A nanobody against a HEPN domain-containing protein from Rhodobacterales

The target, a HEPN domain-containing protein from Rhodobacterales, had this sequence: MFDIPMGSTALHHFVARHSKALQNAALLLGGLPWFRRVQATIERLQYGASIGCVRSSDFQALHELLTLHHVHDAQRPEAAYFARLDPAAPYVEDICLLADELQEAINATEFSIRNSGTGRRGEAKDG

The starting binder, a nanobody of 113 residues, had this sequence: EVQLVESGGGVVQPGGSLRLSCVASRILVSKVSMAWYRQTPGNQRDWLATILRHGVENYADSVKGRFTVSRDNAKNTVYLQMNSLRPEDTALYYCRDMRYDYWGQGTLVTVSS

Predicted structure:
């Protein structure tokens, strides 16, 4: 169960709503390696440091998985999993909607950081 | 109420081409995945092609390389371009909205010499 930490972002709320759906989609679209990668991403968000430093690439990669960005690249495992999907199945559209919610959460988190000063690290200097 | 209206069917010779249109109302084709099916009498509808809301296309093996799905968001329309038509492509063709599961009433394609 994902517990939302103090100072949470839209990504924290998104993961709280969808952690099981994300893991199920990852298993379907990328197998056990993607399932474990998503589990690790969720755990880092739950127990880790600020989302803006460490996890941005994880959520962009997850978005690419959910939007089927790499399914025509025969060197990626996603191609084999895509070939086995039933493109008429209701879960395909559910995954597309999940991708949209993820993009909205990414955008809202980035906007919040820009407009709240948390991305400035207070303070400060920025590098 | 969501409406999907197919058009562009007709009679064509083998080897010919047709472009089917599916005009949607009360949904945006840019916001849902859309699919094409066909049906012959006495048979269930066969899936042909899907264009996912994020742009990925998928095709049944029987039409891969001959049929192309596309959409025009400004006209709220999905197309099925059908090339190299064969007599076995004769069927009633339907579009389907994959989010809310609405279907059109179909447009007839007859491929005969």
């Amino acid at each position: 169960m994902f517990d939302i930490p103090m100072g949470s972002t839209a990504l924290h709320h998104f993961v709280a709503r969808h952690s099981k759906a994300l893991q199920n989609a990852a298993l379907l679209l990328g197998g056990l390696p993607w399932f474990r990668r998503v589990q690790a991403t969720i755990e880092r968000l739950q127990y880790g440091a600020s989302i803006g430093c460490v996890r941005s690439s994880d959520f962009q990669a997850l978005h690419e998985l959910l939007t089927l960005h790499h399914v025509h690249d025969a060197q990626r495992p996603e191609a084999a999993y895509f070939a086995r999907l039933d493109p008429a199945a209701p879960y395909v559209e559910d995954i597309c909607l999940l991708a949209d919610e993820l993009q909205e959460a990414i955008n809202a988190t980035e906007f919040s950081i820009r407009n709240s000063g948390t991305g400035r690290r207070g303070e400060a200097k920025d590098g | 109420e969501v409406q999907l209206v197919e058009s562009g069917g007709g009679v064509v010779q083998p080897g010919g081409s047709l472009r089917l249109s599916c005009v949607a109302s009360r949904i945006l084709v840019s916001k849902v995945s859309m699919a094409w099916y066909r049906q012959t009498p006495g048979n269930q509808r066969d899936w042909l092609a899907t264009i996912l809301r994020h742009g990925v296309e998928n095709y049944a093996d029987s039409v891969k390389g001959r049929f192309t799905v596309s959409r025009d968001n400004a006209k709220n329309t999905v197309y099925l371009q059908m090339n190299s038509l064969r007599p076995e492509d004769t069927a009633l063709y339907y579009c389907r909205d994959m989010r809310y599961d609405y279907w059109g009433q179909g447009t007839l394609v007859t491929v005969s010499s």

The site on the target combined helical residues, among them Thr67, Cys96, Leu97 and the acidic Glu93 and Asp100, with loop residues including Leu68, Pro87 and Ala88. The nanobody met it through its three binding loops (CDR1, CDR2 and CDR3) and framework residue Trp47. Numbering runs sequentially along each chain and follows no antibody scheme. All structures and effects on binding described here were computed, not measured in a laboratory. Every substitution was made in the binder, on the running best, which at first was the starting sequence.

The first design, p.Lys31Arg/p.Val32Thr, changed two CDR1 residues that only grazed the target's Glu93. In summary, the prediction was a setback. No reliable bound arrangement emerged, and such faint original contacts did not explain why.

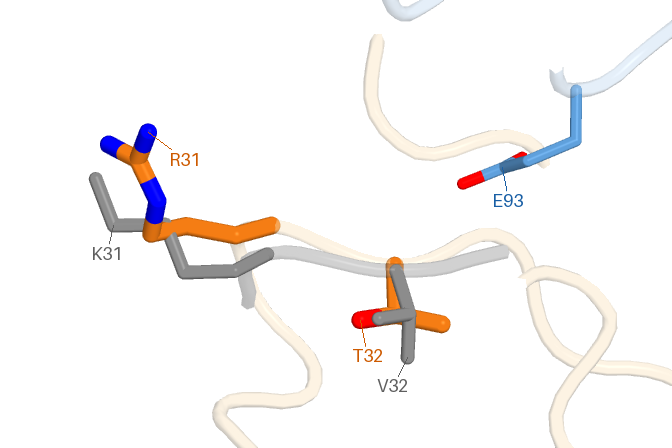
The p.Lys31Arg/p.Val32Thr substitutions near target Glu93, with old side chains in gray, new ones in orange and target residues in blue. Dashes in these pictures mark polar contacts in a single prediction; the discussion ignores those that don't recur across predictions.

In CDR2, p.Leu52Phe/p.Arg53Pro/p.Val56Ser replaced three contacting residues. Leu52 lay against target Leu68 and Cys96, Arg53 touched Cys96 and formed a salt bridge with Asp100, and Val56 rested on Leu68 and Phe82. This variant's predicted grip was looser than before. Its position on the target was uncertain. Proline removes the charge and restricts the backbone, a plausible cost, although the other substitutions may have contributed.

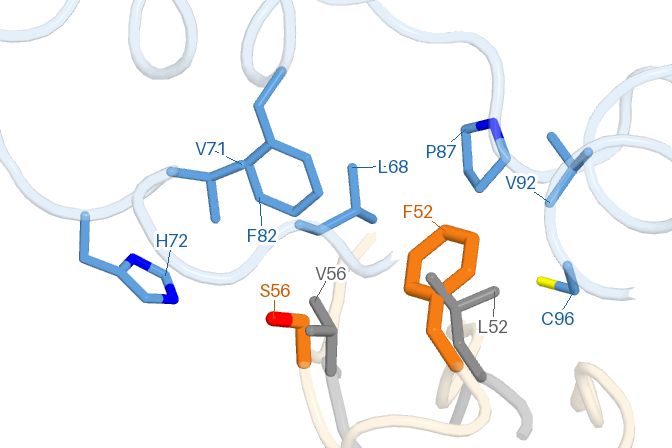
The p.Leu52Phe/p.Val56Ser substitutions with target Leu68, Phe82 and Cys96.

The design p.Ser33Asn/p.Met34Thr/p.Asn58Phe spanned two loops. In CDR1, Ser33 hydrogen-bonded to target Glu93 through both backbone and side chain, while Met34 had no stable contact. Asn58 in CDR2 touched target Phe82. The set could be thought of as a large upgrade to predicted binding, and it became the running best. Asn33 kept a side-chain bond to Glu93, Thr34 stayed out of contact, and Phe58 spread across target Leu68, Phe82, Leu85 and Pro87. An aromatic ring covering this nonpolar patch was the likeliest source of the gain, though it was not tested alone.

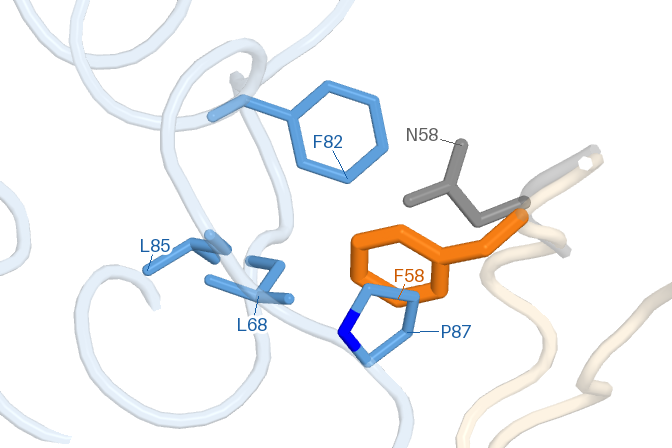
The p.Asn58Phe substitution with target Leu68, Phe82, Leu85 and Pro87.

Next, p.Thr50Ala/p.Leu52Asn altered CDR2 where Thr50 brushed target Pro87 and Leu52 sat on Leu68 and Cys96. With this pair, the binder's affinity was expected to fall sharply. The complex could not be modelled with confidence. A polar amide would probably be a poor partner for the nonpolar surface that leucine had covered, and alanine also removed a hydroxyl.

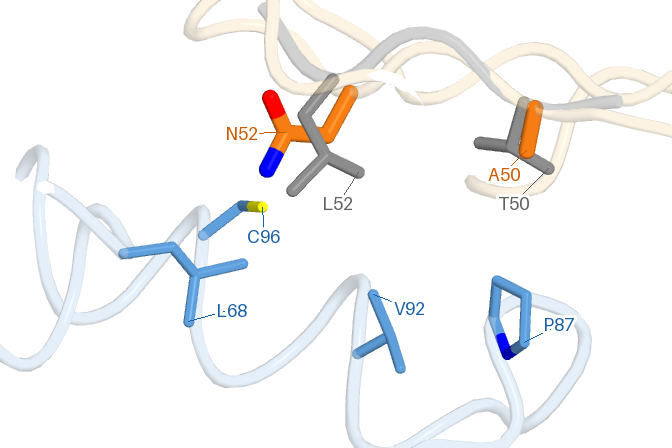
The p.Thr50Ala/p.Leu52Asn substitutions with target Leu68, Pro87 and Cys96.

In p.Asn33Asp/p.Arg53Tyr/p.Val56Ile, the outgoing Asn33 bonded to target Glu93, Arg53 by now bridged both Glu93 and Asp100 while touching Cys96, and Val56 contacted Leu68 and Phe82. The computed binding call was much weakened relative to the running best. No dependable complex was obtained. Adding a negative charge and removing a positive one beside two target carboxylates probably worked against association.

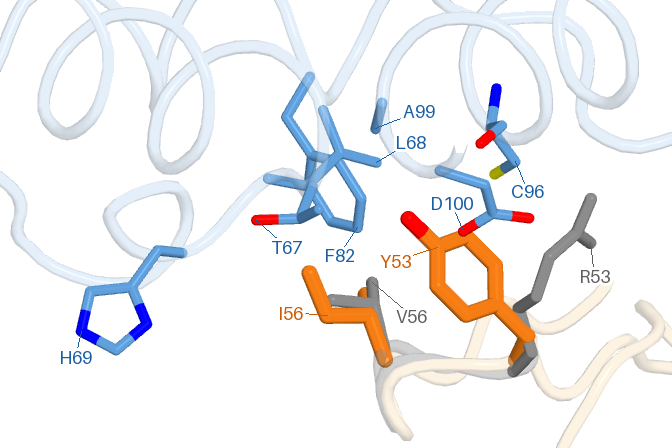
The p.Arg53Tyr/p.Val56Ile substitutions with target Leu68, Phe82, Cys96 and Asp100.

The design p.Val56Thr/p.Glu57Leu changed CDR2 neighbours: Val56, which lay on target Leu68 and Phe82, and Glu57, which scarcely reached Phe82. What this variant did to predicted binding was improve it, and both substitutions were carried forward. Thr56 hydrogen-bonded to the backbone of target Leu68, the backbone of Leu57 bonded to His72, and Phe58 gained contact with Val71 and His72. Threonine offers a hydroxyl on a valine-like shape. The bond at 57 did not involve the side chain, so leucine may have helped indirectly, by settling the loop or removing a negative charge.

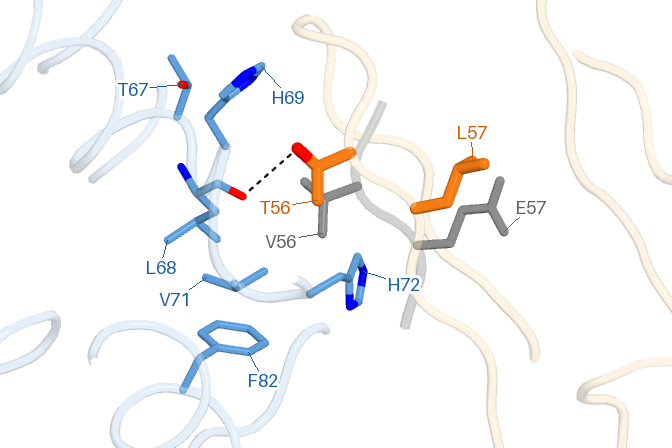
The p.Val56Thr/p.Glu57Leu substitutions with target Leu68, Val71, His72 and Phe82.

With p.Asn33Phe/p.Phe58Tyr, the residues exchanged were Asn33, bonded to target Glu93, and Phe58, in contact with Leu68, Val71, His72, Phe82 and Pro87. The prediction amounted to a major setback. The binder had no well-defined placement. Phenylalanine at 33 could not supply the side-chain hydrogen bond, and the added hydroxyl at 58 may have fitted poorly in mostly nonpolar surroundings.

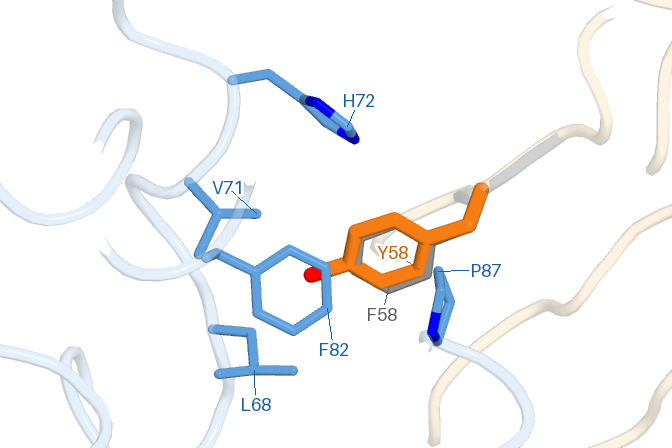
The p.Phe58Tyr substitution with target Leu68, Val71, His72, Phe82 and Pro87.

Two arginines were exchanged in p.Arg53Tyr/p.Arg99Tyr. Arg53 paired with target Glu93 and Asp100, and Arg99 in CDR3 lay along Glu93 and Leu97. The modelled grip was far looser than before. No convincing complex formed, perhaps because two positive charges had been withdrawn from the acidic helix. Tyrosine can donate a hydrogen bond but cannot normally replace a salt bridge.

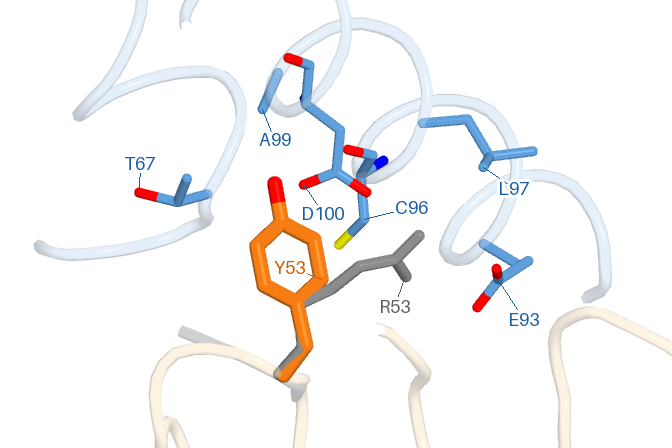
The p.Arg53Tyr substitution with target Glu93, Cys96, Leu97 and Asp100.

The design p.Leu52Gly/p.Leu57Asp/p.Phe58His stayed within CDR2. Leu52 covered target Leu68 and Cys96, Leu57 made its backbone bond to His72, and Phe58 occupied the patch around Val71 and Pro87. It was best regarded as a steep downgrade to predicted binding. The model gave no trustworthy arrangement. All three substitutions reduced nonpolar character, which probably undermined the loop's packing.

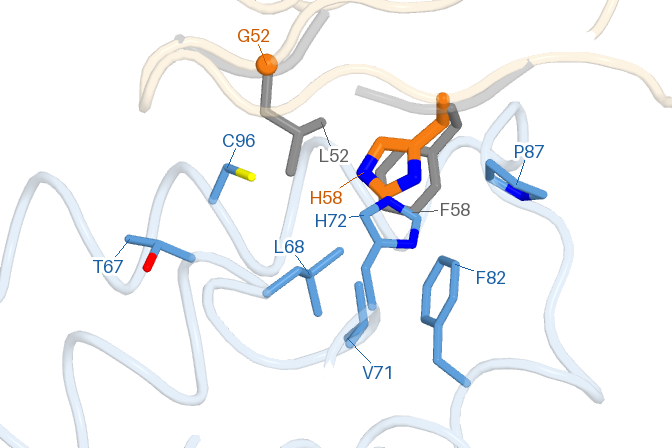
The p.Leu52Gly/p.Phe58His substitutions with target Leu68, Val71, His72, Pro87 and Cys96.

In p.Leu52Met/p.Met98Arg/p.Arg99Tyr, Leu52 again started from its contacts with target Leu68 and Cys96. In CDR3, Met98 only skimmed Ala88 and Glu93, while Arg99 rested on Glu93 and Leu97. A binder carrying these changes was expected to lose much of its affinity. Its docking was unresolved. Moving the positive charge from 99 to 98 may have misplaced it, and flexible methionine may not have reproduced leucine's branched fit.

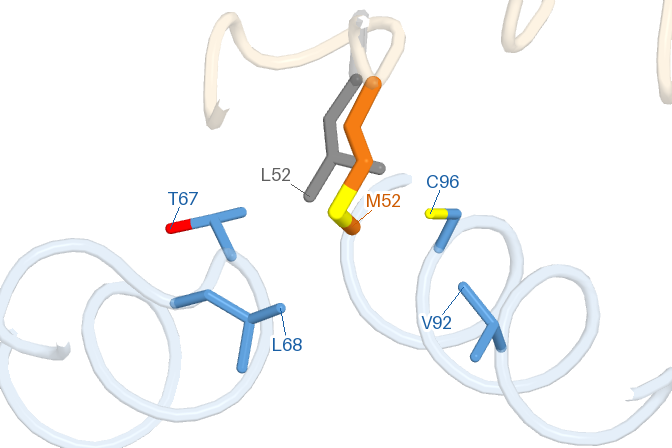
The p.Leu52Met substitution with target Thr67, Leu68, Val92 and Cys96.

The design p.Arg53Val/p.Thr56Ser/p.Arg99Lys replaced the residue bridging target Glu93 and Asp100, the one bonded to Leu68's backbone, and the one lying on Glu93 and Leu97, respectively. Binding was computed to be greatly weakened relative to the running best. No new contacts could be assigned reliably. Serine kept a hydroxyl and lysine a charge, so the loss of the Arg53 salt bridges was the leading suspect.

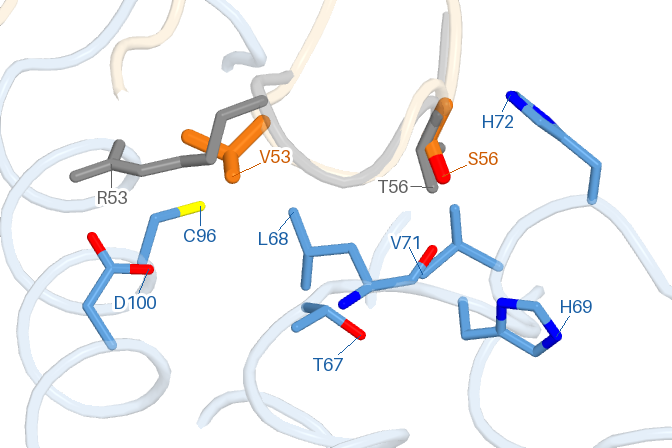
The p.Arg53Val/p.Thr56Ser substitutions with target Leu68, Cys96 and Asp100.

In p.Leu52Arg/p.Arg53Val, arginine shifted one place along CDR2, from the position facing target Glu93 and Asp100 to the one facing Leu68 and Cys96. The effect on predicted binding was to reduce it severely. The variant found no credible placement. Net charge was unchanged, which suggested that location mattered: the charged and nonpolar side chains would each face the less suitable surface.

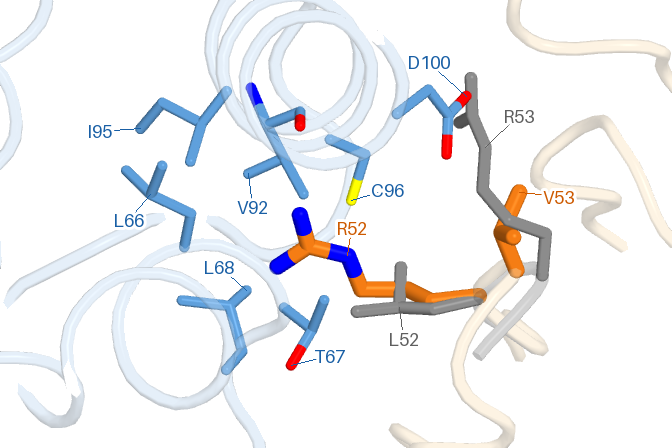
The p.Leu52Arg/p.Arg53Val substitutions with target Leu68, Val92, Cys96 and Asp100.

The design p.Asn33Ser/p.Met98Leu restored the original residue at 33, where asparagine bonded to target Glu93, and replaced Met98, with its marginal reach to Ala88 and Glu93. In sum, the model indicated an improvement, and this became the running best. Ser33 again held Glu93 through backbone and side chain, and Leu98 settled against Ala88. Elsewhere, binder Thr50 gained packing and a hydrogen bond to the backbone of target Pro87, and Arg53 reached Leu97, while Trp47 lost contact with Ala88 and Phe58 with Phe82. The small serine and branched leucine may together have allowed closer seating.

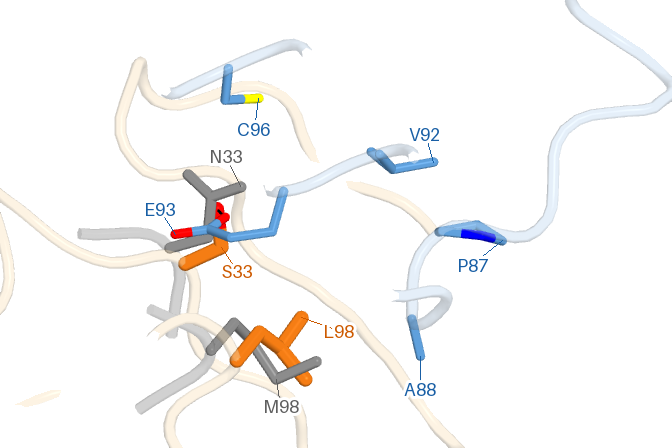
The p.Asn33Ser/p.Met98Leu substitutions with target Pro87, Ala88 and Glu93.

Two arginines also gave way in p.Arg53Ile/p.Arg96Asn. Arg53 bridged target Glu93 and Asp100 and lay on Cys96 and Leu97, whereas the binder's Arg96 in CDR3 hardly met target Ala88. The predicted hold was much looser than before. The bound geometry was uncertain. Isoleucine might mimic arginine's nonpolar stem, but presumably could not make up for its charged tip.

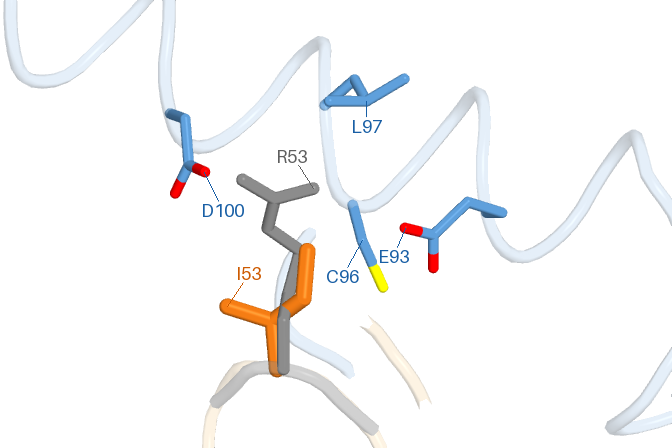
The p.Arg53Ile substitution with target Glu93, Cys96, Leu97 and Asp100.

In CDR1, p.Val32Leu/p.Ser33Asp replaced Val32, at the fringe of target Glu93, and Ser33, hydrogen-bonded to it. This counted as a large downgrade to modelled binding. Leu32 made no lasting contact, and Asp33 put a negative charge close to Glu93. Binder Thr50 lost its hold on target Pro87 and Leu52 left Leu68, although Thr56 and Phe58 picked up Phe82, and Phe58 also Leu85. Repulsion between the carboxylates probably shifted the interface, at a cost the added packing did not repay.

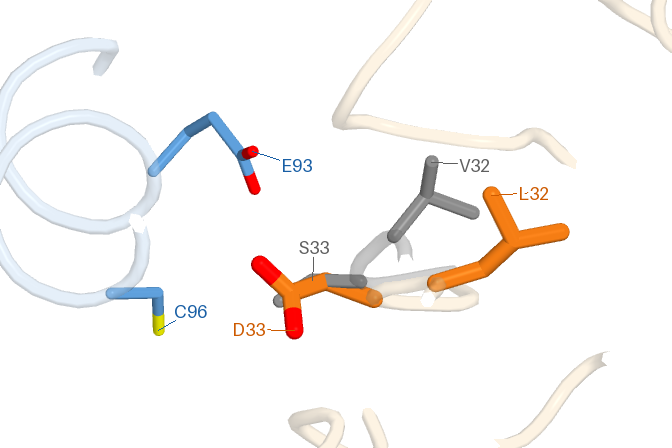
The p.Val32Leu/p.Ser33Asp substitutions with target Glu93 and Cys96.

The design p.Arg53Tyr/p.Leu98Tyr put aromatic rings in place of Arg53, the partner of target Glu93 and Asp100, and Leu98, which rested on Ala88. Affinity was predicted to drop steeply in a binder carrying both. No firm arrangement resulted. The missing salt bridges were again a likely cause, possibly compounded by extra bulk at 98.

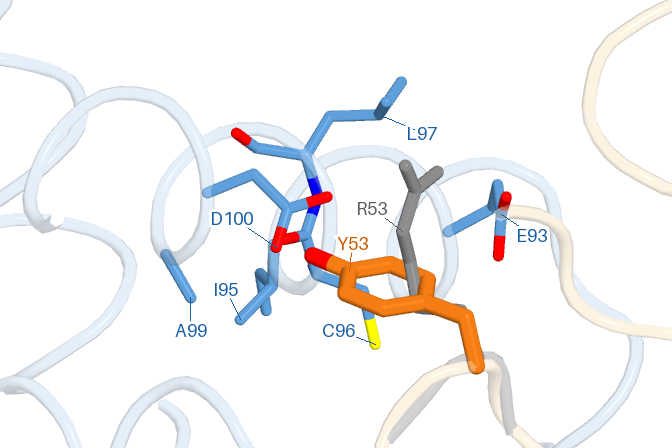
The p.Arg53Tyr substitution with target Glu93, Cys96, Leu97, Ala99 and Asp100.

In p.Ser33Tyr/p.Thr56Val/p.Phe58Asn, the outgoing Ser33 bonded to target Glu93, Thr56 by now only brushed Thr67, Leu68, His69, Val71 and His72, and Phe58 lay on Val71, His72 and Pro87. The predicted call was binding far weaker than that of the running best. The complex was poorly defined. Asparagine gave up the aromatic cover at 58, and tyrosine may have been too large for the space beside Glu93.

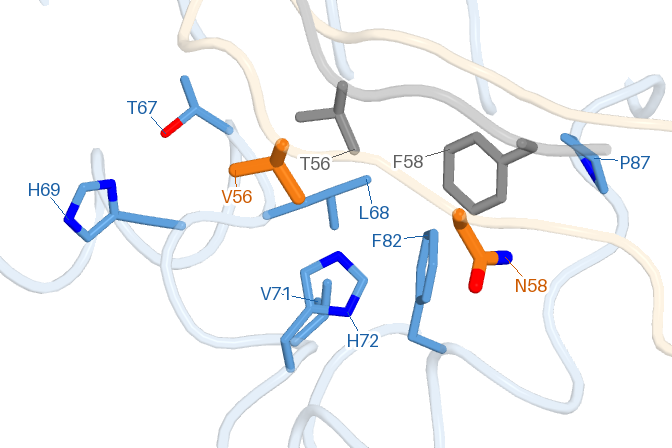
The p.Thr56Val/p.Phe58Asn substitutions with target Leu68, Val71, His72 and Pro87.

The best design overall came from the p.Asn33Ser/p.Met98Leu step and differed from the start by p.Met34Thr/p.Val56Thr/p.Glu57Leu/p.Asn58Phe/p.Met98Leu. It was predicted to bind far better than the starting nanobody, with moderate confidence in its interface. Its sequence was: EVQLVESGGGVVQPGGSLRLSCVASRILVSKVSTAWYRQTPGNQRDWLATILRHGTLFYADSVKGRFTVSRDNAKNTVYLQMNSLRPEDTALYYCRDLRYDYWGQGTLVTVSS

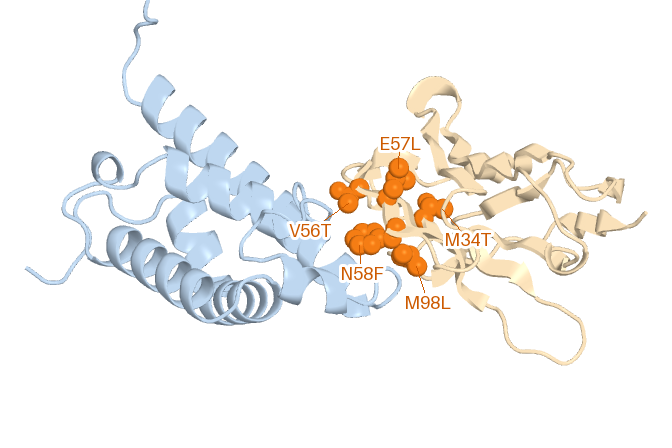
The whole final complex, with the target in pale blue, the binder in pale orange and side chains differing from the start as orange spheres.

On the target's acidic helix, the predictions favored positive charge and hydrogen bonding. Binder Arg53 bridged Glu93 and Asp100, His54 bonded to Asp100 and touched Thr67 and Cys96, and Arg99 lay along Glu93 and Leu97. Position 33 appeared to need a small, neutral, polar side chain for Glu93, with serine retained and asparagine tolerated. On the less polar surfaces, they favored Leu52 against target Leu68 and Cys96, Phe58 against Val71, His72 and Pro87, and Leu98 against Ala88. Binder Trp47 and Thr50 held Pro87, and the Thr56 and Leu57 pair accompanied a backbone bond to His72.

The predictions disfavored acidic or aromatic residues at 33, more polar residues at 58, and every tested replacement of Leu52, Arg53 or Arg99. Because substitutions always came in groups, these preferences remained inferences from recurring patterns. Together they favored a binder with positive charge beside the target's carboxylates and close-fitting nonpolar side chains over the adjoining loops.